Biochemist: A phenylalanine sits on a loop of our target, a protease from Actinomycetes, facing the helices of a 94-residue minibinder. What can we learn by changing the binder around this site?

The target sequence is: MAPRDTFTRGTGRGSPVSVLVAGIGNVFLRDDGFGVEVARRLMRRGGLPDEAAVLDVGIRGMHLAYRLLDGCAGLLLVDTVHRDGAPGTLYRLEHDLEGTGPGAGLDGHGMDPATVLATLDGLAAVHGIDRPVDRVLVLGCEPAELDEGMGLSEVVADAVEPALVAVDEMVALLLDDTVDAGPAAALP

The starting binder is: DEDEDDDDDDDDESEETRELLRRFRRALREAREVLRNPENLERIFPYEGETPDEAIEWLKERLKDYAFYMMRESGNEELYRSLLEELYEFFGER

Backbone model:
């Protein structure tokens, strides 16, 4: 029998998760709440692998940055993204951690991915951490309405269920990558 | 010449502060509408598994986050305290 009972593991501390799903956005700006709504749905639904965790980040970019200092192999940001598609369109994107090229739709409505990751880079440098995150994916939704107000537009609300499926798939992708990152097997 | 403060530089910060306060009060009004009508909870927060009390607590926390965001963007800690006092009065009297 293990000396550590469920209490130690039930607190969720000790072992960092491999993948973090972060819902980003301002729920008081209509569709900008998309990422938060997806995160809330995931939290209530459950069912992600034990190696993945979900955070309702909202506009607390500094909180996310500090959480990432604990380390994670993969980060999935769920947010609105402007890429000239029809409202409600979902994009599956990868953020280039090594480059500075224009990220896919990184124009800032609230907490955009580039701003969060720049904050993380600054914090990591101060804390002497070289690579707090190995890979970043973005699930973006093209917004229809960003006026002040609560609640998603109908077309963006309709994208939430497909977004949950996309999250499941992208988390699996990130987890498979961490397993394959077993570097002795993949590279000399 | 007419007011006591010749300068009327009631500070540019004062105008920015008033705009932030107006935006926060608008968010409080949205919250009040949600809280007064359970059907609005279902419209804004899909009801599956979330009770009205849970939705209310979630909303309080998001408003606190918004107040903190405004403080960070403005650098105005006095504004932050005012926003929290308004928020507390709104929820603390329930």

Structural biologist: That residue is the target's Phe28. The site also includes Met150 and Glu148 on another loop, and Arg40, Arg41 and Arg44 on a helix. All the structures and outcomes here are computed, not measured, and each trial is compared with the best design so far.

Biochemist: The binder's Arg62, in its third helix, lies against the target's Val27 and Phe28 and forms a salt bridge with Asp56, close to the target's Arg60. Is Arg62Lys an upgrade?

Structural biologist: Yes, a predicted upgrade, and it is carried forward. Lysine keeps the nonpolar contacts and the salt bridge, but its charge no longer sits near Arg60. Less repulsion is a plausible reason.

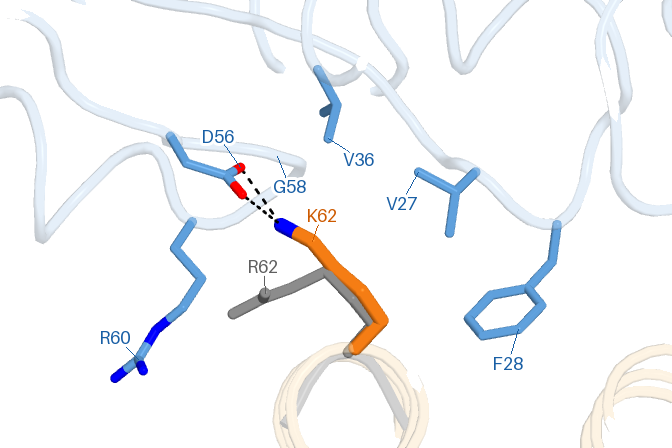
Arg62Lys near the target's Val27, Phe28, Asp56 and Arg60, with the old side chain gray, the new one orange and target residues blue. Here and below, any dashes link polar atoms that lie close in one sampled model; only those that persist from model to model count as bonds in the text.

Biochemist: Our Glu30, in the first helix, meets the target's Gly149 and Met150, and our Leu59, in the third, also touches Met150. Suppose Glu30Lys/Leu59Tyr were introduced. What would happen to binding?

Structural biologist: Probably little change, so the pair is not kept. Lys30 shifts toward Glu148, and Tyr59 reaches Val27 and Phe28 as well as Met150, while the binder's Ala27 loses Phe28. Gains and losses may cancel.

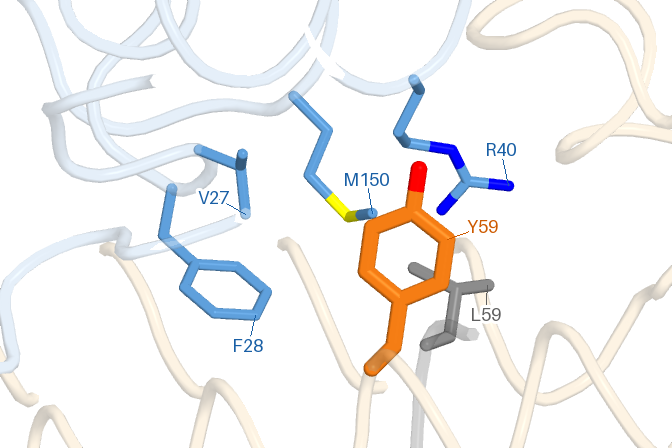
Leu59Tyr with the target's Val27, Phe28, Arg40 and Met150.

Biochemist: With Glu30 back against Gly149 and Met150, what's the likely effect of Glu30Gln?

Structural biologist: Likely no real change, and glutamate stays. Glutamine touches the same residues, which suggests that this contact does not need a negative charge.

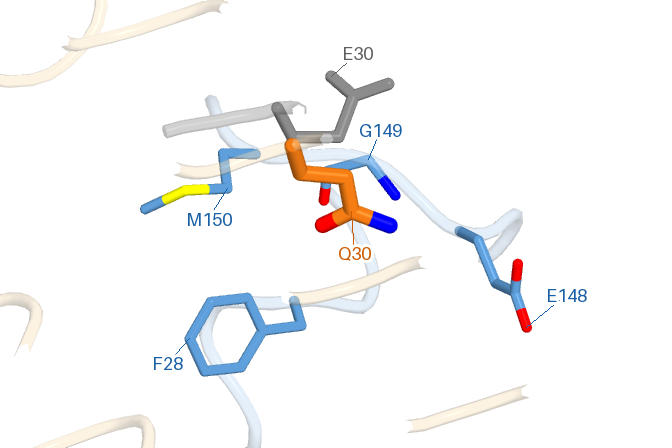
Glu30Gln beside the target's Glu148, Gly149 and Met150.

Biochemist: In the binder's third helix, Leu63 rests on the target's Phe28, while Phe68 has no consistent partner. How would Leu63Lys/Phe68Tyr change engagement with the target?

Structural biologist: It is predicted to weaken engagement greatly, and the pair is dropped. No reliable bound arrangement emerges, so there are no new contacts to read. I suspect the charge replacing leucine beside Phe28, but the substitutions are not separated.

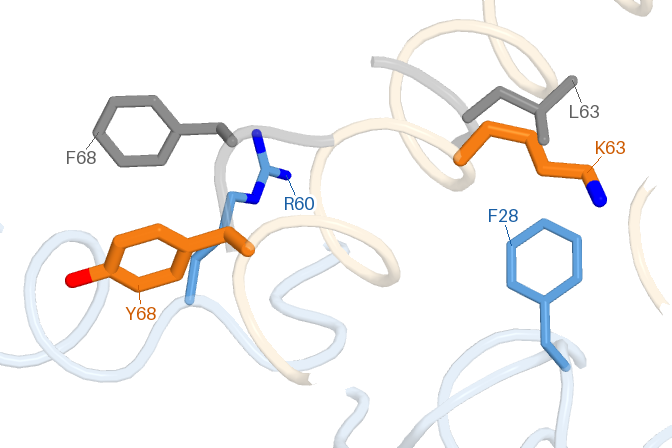
Leu63Lys/Phe68Tyr with the target's Phe28 and Arg60.

Biochemist: Phe45, in a binder loop, only grazes the target's Arg40 in the best design so far. Would Phe45Trp be a gain or a loss for binding?

Structural biologist: A predicted loss, so phenylalanine stays. Tryptophan makes fuller contact with Arg40, while our Glu19 comes near the like-charged Glu148. The contacts offer no clear explanation, though the larger ring may suit the loop less well.

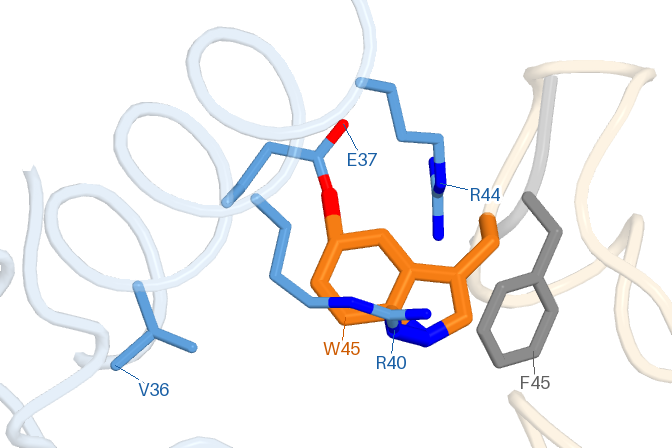
Phe45Trp near the target's Glu37, Arg40 and Arg44.

Biochemist: Our Tyr66, in the third helix, lies against the target's Phe28. Is Tyr66Ser an upgrade?

Structural biologist: No, a large predicted downgrade, and it is discarded. Serine only brushes Phe28 and Ile59. It probably leaves uncovered a nonpolar surface that the tyrosine ring shields, and small contacts gained elsewhere do not compensate.

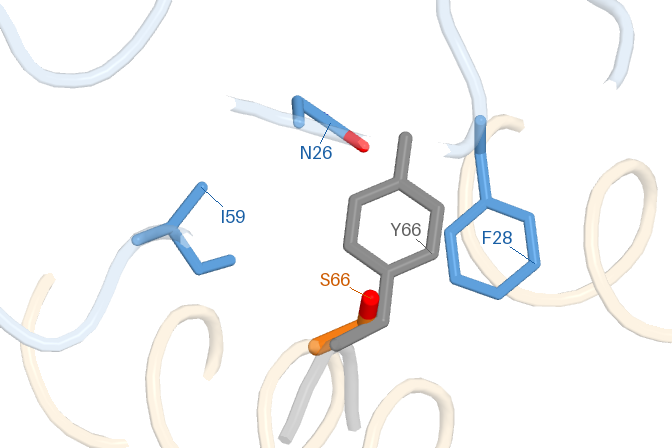
Tyr66Ser with the target's Asn26, Phe28 and Ile59.

Biochemist: In the binder loop, Phe45 lightly touches the target's Arg40, and Gly49 lightly touches Arg44. Suppose Phe45Trp/Gly49Trp were introduced. What then?

Structural biologist: Binding would probably weaken, so neither is kept. Trp45 now meets Glu37 and Met150, and Trp49 lies on Arg40, but our Glu50 loses its salt bridge to that arginine. The added bulk may displace a useful charge pair. Since Phe45Trp is unfavorable alone, we cannot simply blame Trp49.

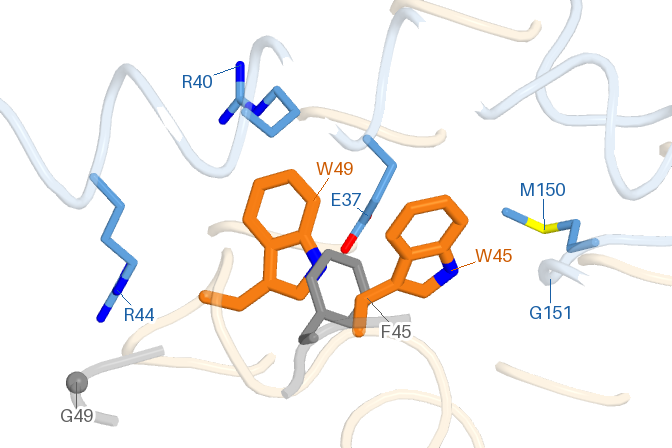
Phe45Trp/Gly49Trp among the target's Glu37, Arg40, Arg44 and Met150.

Biochemist: Given that same faint contact between Phe45 and Arg40, what's the likely effect of Phe45Leu?

Structural biologist: Likely a loss in binding, and it is set aside. Leucine also just grazes Arg40. Our Ile44 gains a backbone hydrogen bond to that arginine, but Glu50 loses its salt bridge with the target's Arg44. With both a larger and a smaller side chain faring worse, phenylalanine may help position the loop.

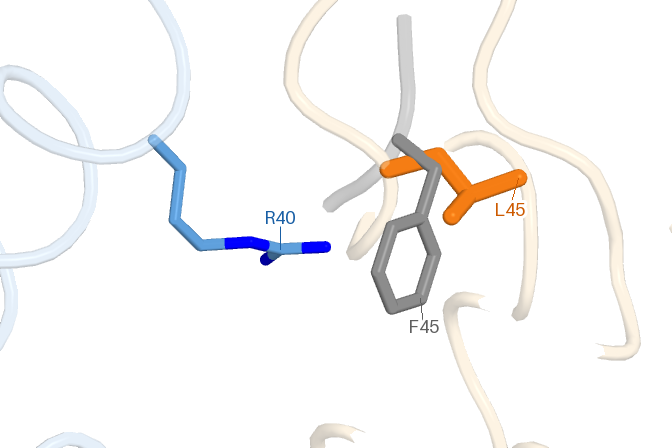
Phe45Leu beside the target's Arg40.

Biochemist: Our Phe68 has no lasting contact with the target. How would Phe68His change engagement?

Structural biologist: It leaves predicted engagement about the same, and is not adopted. Histidine merely skims the target's Arg60. This position seems peripheral, which fits my suspicion of Leu63Lys earlier without proving it.

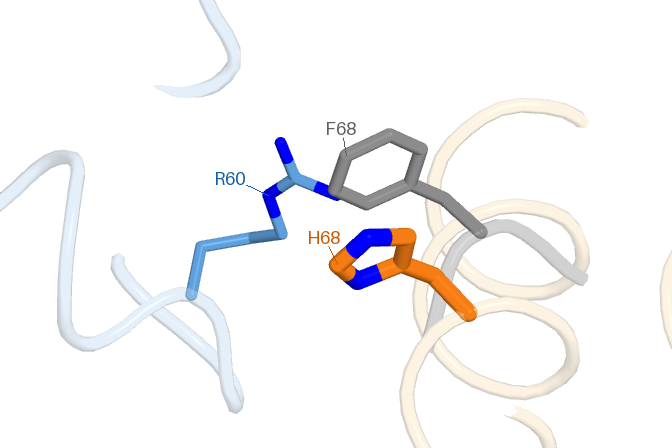
Phe68His near the target's Arg60.

Biochemist: Phe45 still just reaches Arg40. Our Glu54, in the third helix, pairs with the target's Arg44 in the starting model but has no steady partner in this comparison. Would Phe45Ile/Glu54Leu be a gain or a loss?

Structural biologist: A loss, by prediction, so both are left behind. Ile45 settles against Met150, and Leu54 finds no regular partner. Losing the ring could matter, as could removing an acid near the target's arginines, but this trial cannot tell them apart.

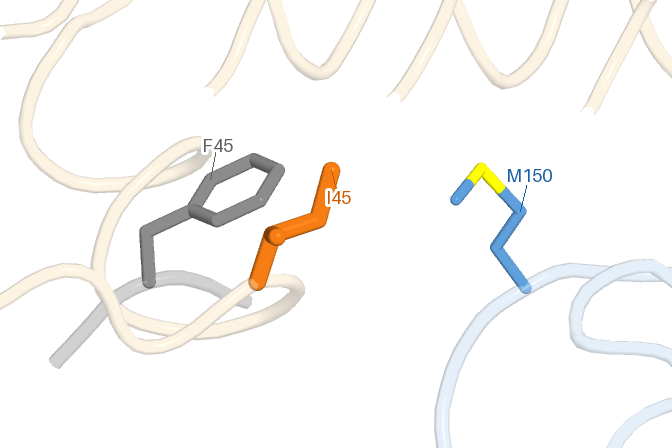
Phe45Ile with the target's Met150, the old binder overlaid on the new pose.

Biochemist: Back to our Tyr66, resting on Phe28. Is Tyr66Val an upgrade?

Structural biologist: No, it is predicted to be a large downgrade, and tyrosine stays. Valine does touch Phe28, so a nonpolar contact alone is evidently not enough. Together with the serine result, this suggests a need for tyrosine's size or aromatic face, although both replacements are also modest helix formers.

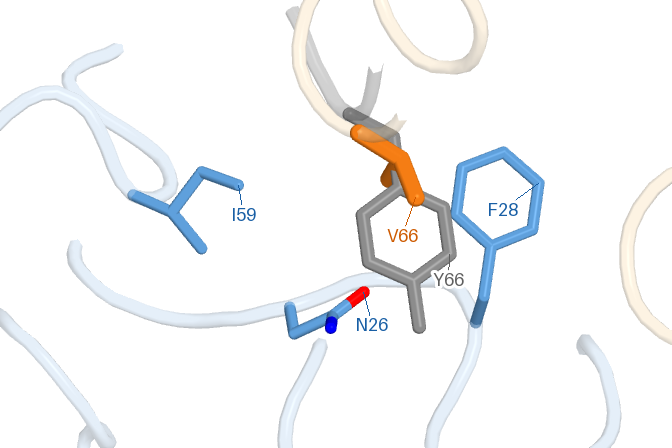
Tyr66Val with the target's Asn26, Phe28 and Ile59.

Biochemist: Our Arg23, in the first helix, now only brushes the target's Glu148, as Gly49 does Arg44. Suppose Arg23Lys/Gly49Asp were introduced. What would happen to binding?

Structural biologist: It would likely improve, and both join Lys62 in the best design so far. The new residues still touch their partners only lightly. Elsewhere, our Arg26 gains a hydrogen bond to the backbone of Glu148 and Ile44 meets Met150, although Glu19 approaches Glu148's like charge. Aspartate may complement the arginine-rich helix, and lysine may let its neighbors settle, but neither can be credited alone.

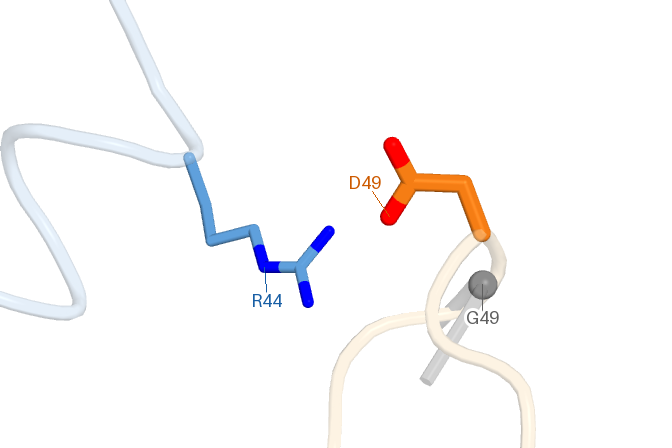
Gly49Asp near the target's Arg44.

Biochemist: In the first helix, Glu30 lies against the target's Gly149 and Met150, and Ala31 just reaches Met150. What's the likely effect of Glu30Val/Ala31Phe?

Structural biologist: Likely a large loss in binding, so the pair is dropped. Val30 keeps the old contacts, but Phe31 finds no stable partner. Glu148 loses both a salt bridge from our Arg22 and the hydrogen bond from Arg26. A bulky ring or a beta-branched valine could be disturbing how this helix sits.

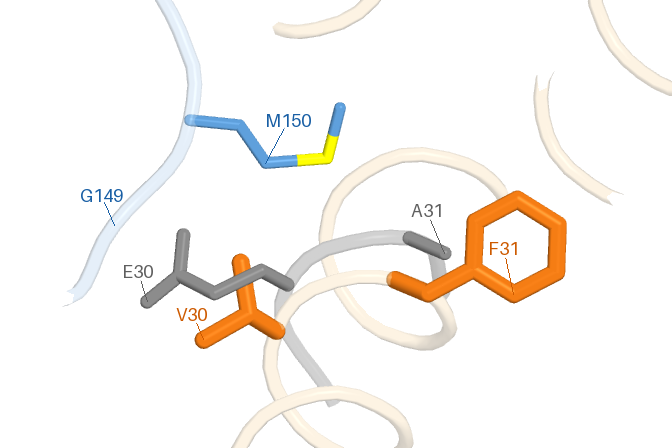
Glu30Val/Ala31Phe beside the target's Gly149 and Met150.

Biochemist: Ala31 is again at the edge of Met150. Our loop residue Tyr47 lies across the target's Arg40, Arg41 and Arg44, and hydrogen-bonds to the backbone of Arg41. How would Ala31Arg/Tyr47Gln change engagement?

Structural biologist: It sharply weakens predicted engagement, and is not kept. Arg31 contacts Met150, while Gln47 retains Arg40 and Arg44 but loses Arg41 entirely. Our Lys23 gains a salt bridge to Glu148, but Arg22 and Arg26 lose their polar links to it. Aromatic rings sit well against arginines, so removing tyrosine may be costly. Enlarging Ala31 is also suspect, since the previous trial does that too and loses the same links.

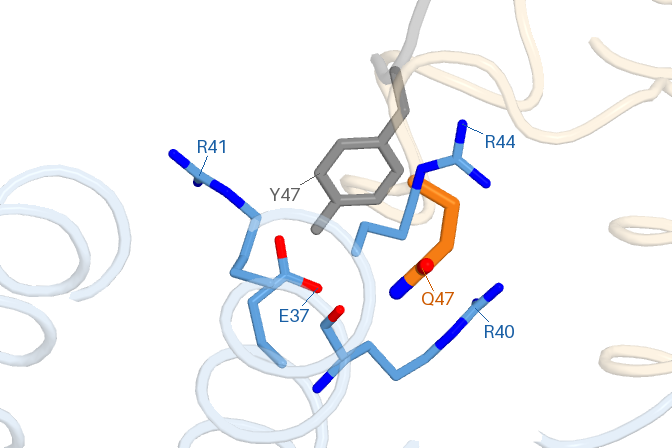
Tyr47Gln with the target's Glu37, Arg40, Arg41 and Arg44.

Biochemist: In the best design so far, Phe45 now rests against the target's Arg40. Would Phe45Val be a gain or a loss?

Structural biologist: A predicted loss, so it is not taken up. Valine makes no consistent target contact, and those links from Arg22 and Arg26 to Glu148 disappear. As with the other replacements here, the fit of phenylalanine may be what matters, perhaps for seating the binder as a whole.

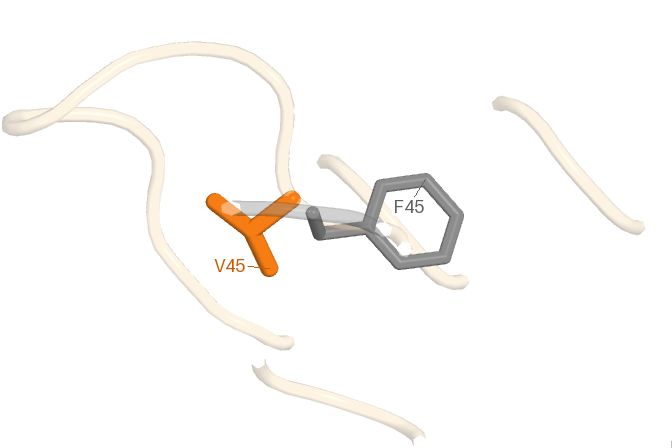
Phe45Val, with the old binder overlaid on the new pose and no target residue close enough to draw.

Biochemist: Our Val34, in the first helix, makes glancing contact with the target's Met150. Is Val34Leu an upgrade?

Structural biologist: No, a predicted downgrade, and valine stays. Leucine makes fuller contact with Met150 and no other contact changes, so the contacts do not explain the result.

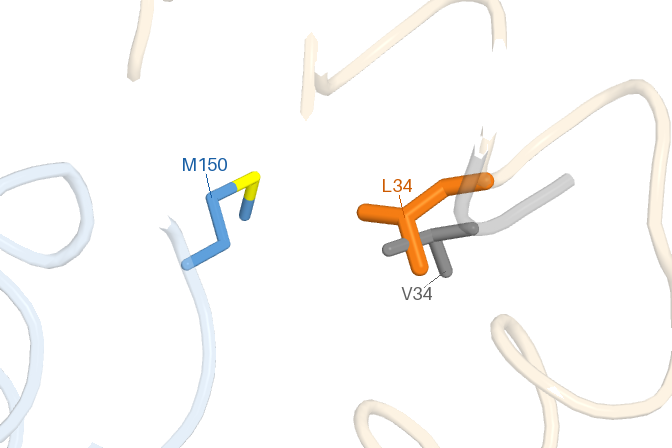
Val34Leu beside the target's Met150.

Biochemist: Our Ala55, in the third helix, has no regular contact with the target. Suppose Ala55Leu were introduced. What would happen to binding?

Structural biologist: Probably little change at all, so alanine remains. Leucine finds no steady partner either. Our Glu30 gains a hydrogen bond to the backbone of Met150, and Trp58 touches that methionine, without evident benefit.

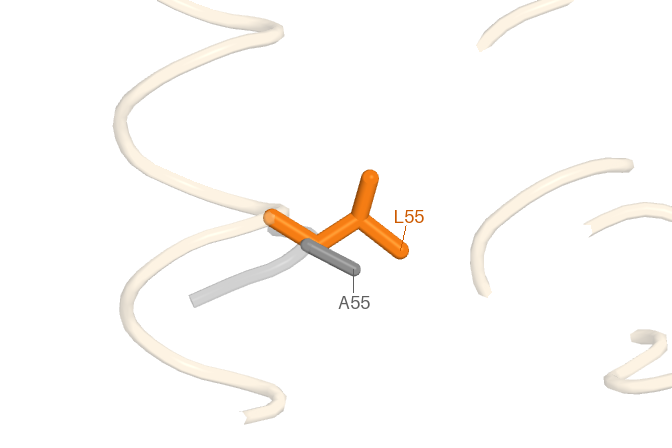
Ala55Leu, with no target residue near enough to be shown.

Biochemist: Which design is best overall?

Structural biologist: The one carrying Arg23Lys/Gly49Asp/Arg62Lys. It is predicted to bind far better than the starting binder, and its interface is modelled with confidence.

Its sequence is: DEDEDDDDDDDDESEETRELLRKFRRALREAREVLRNPENLERIFPYEDETPDEAIEWLKEKLKDYAFYMMRESGNEELYRSLLEELYEFFGER

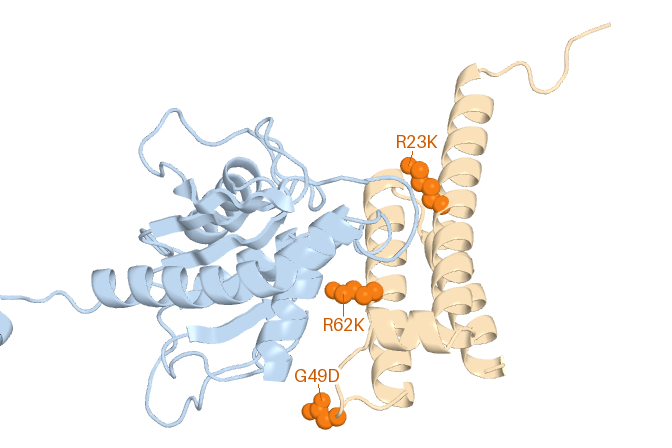
The whole final complex, with the target pale blue, the binder pale orange and side chains that differ from the start as orange spheres.

Biochemist: So what does this target want from a binder?

Structural biologist: The predictions favor nonpolar cover for the target's Phe28, supplied by the binder's Ala27, Leu63 and especially Tyr66. At binder position 62 they favor lysine, which pairs with Asp56 while staying clear of Arg60. Nearby, our Asp65 pairs with Arg60, and our Trp58 touches Val27 and Arg40 and hydrogen-bonds to Asp56, though neither is varied here.

Against the target's arginine-rich helix, the favored design presents the rings of Phe45 and Tyr47 and the acids Glu50 and Glu54, with Asp49 close by. At the target's Glu148, it offers Arg22 and Arg26, with Lys23 alongside. Binder position 30 accepts glutamine, 55 leucine and 68 histidine with little predicted effect.

The predictions argue against shrinking Tyr66, replacing Phe45 with any of the residues tried, or putting leucine at 34. Less certainly, because those substitutions come in pairs, they argue against a charge at 63, bulk at 31 or 49, and losing the ring at 47. Extra contact with Met150 or Arg40 does not by itself improve predicted binding.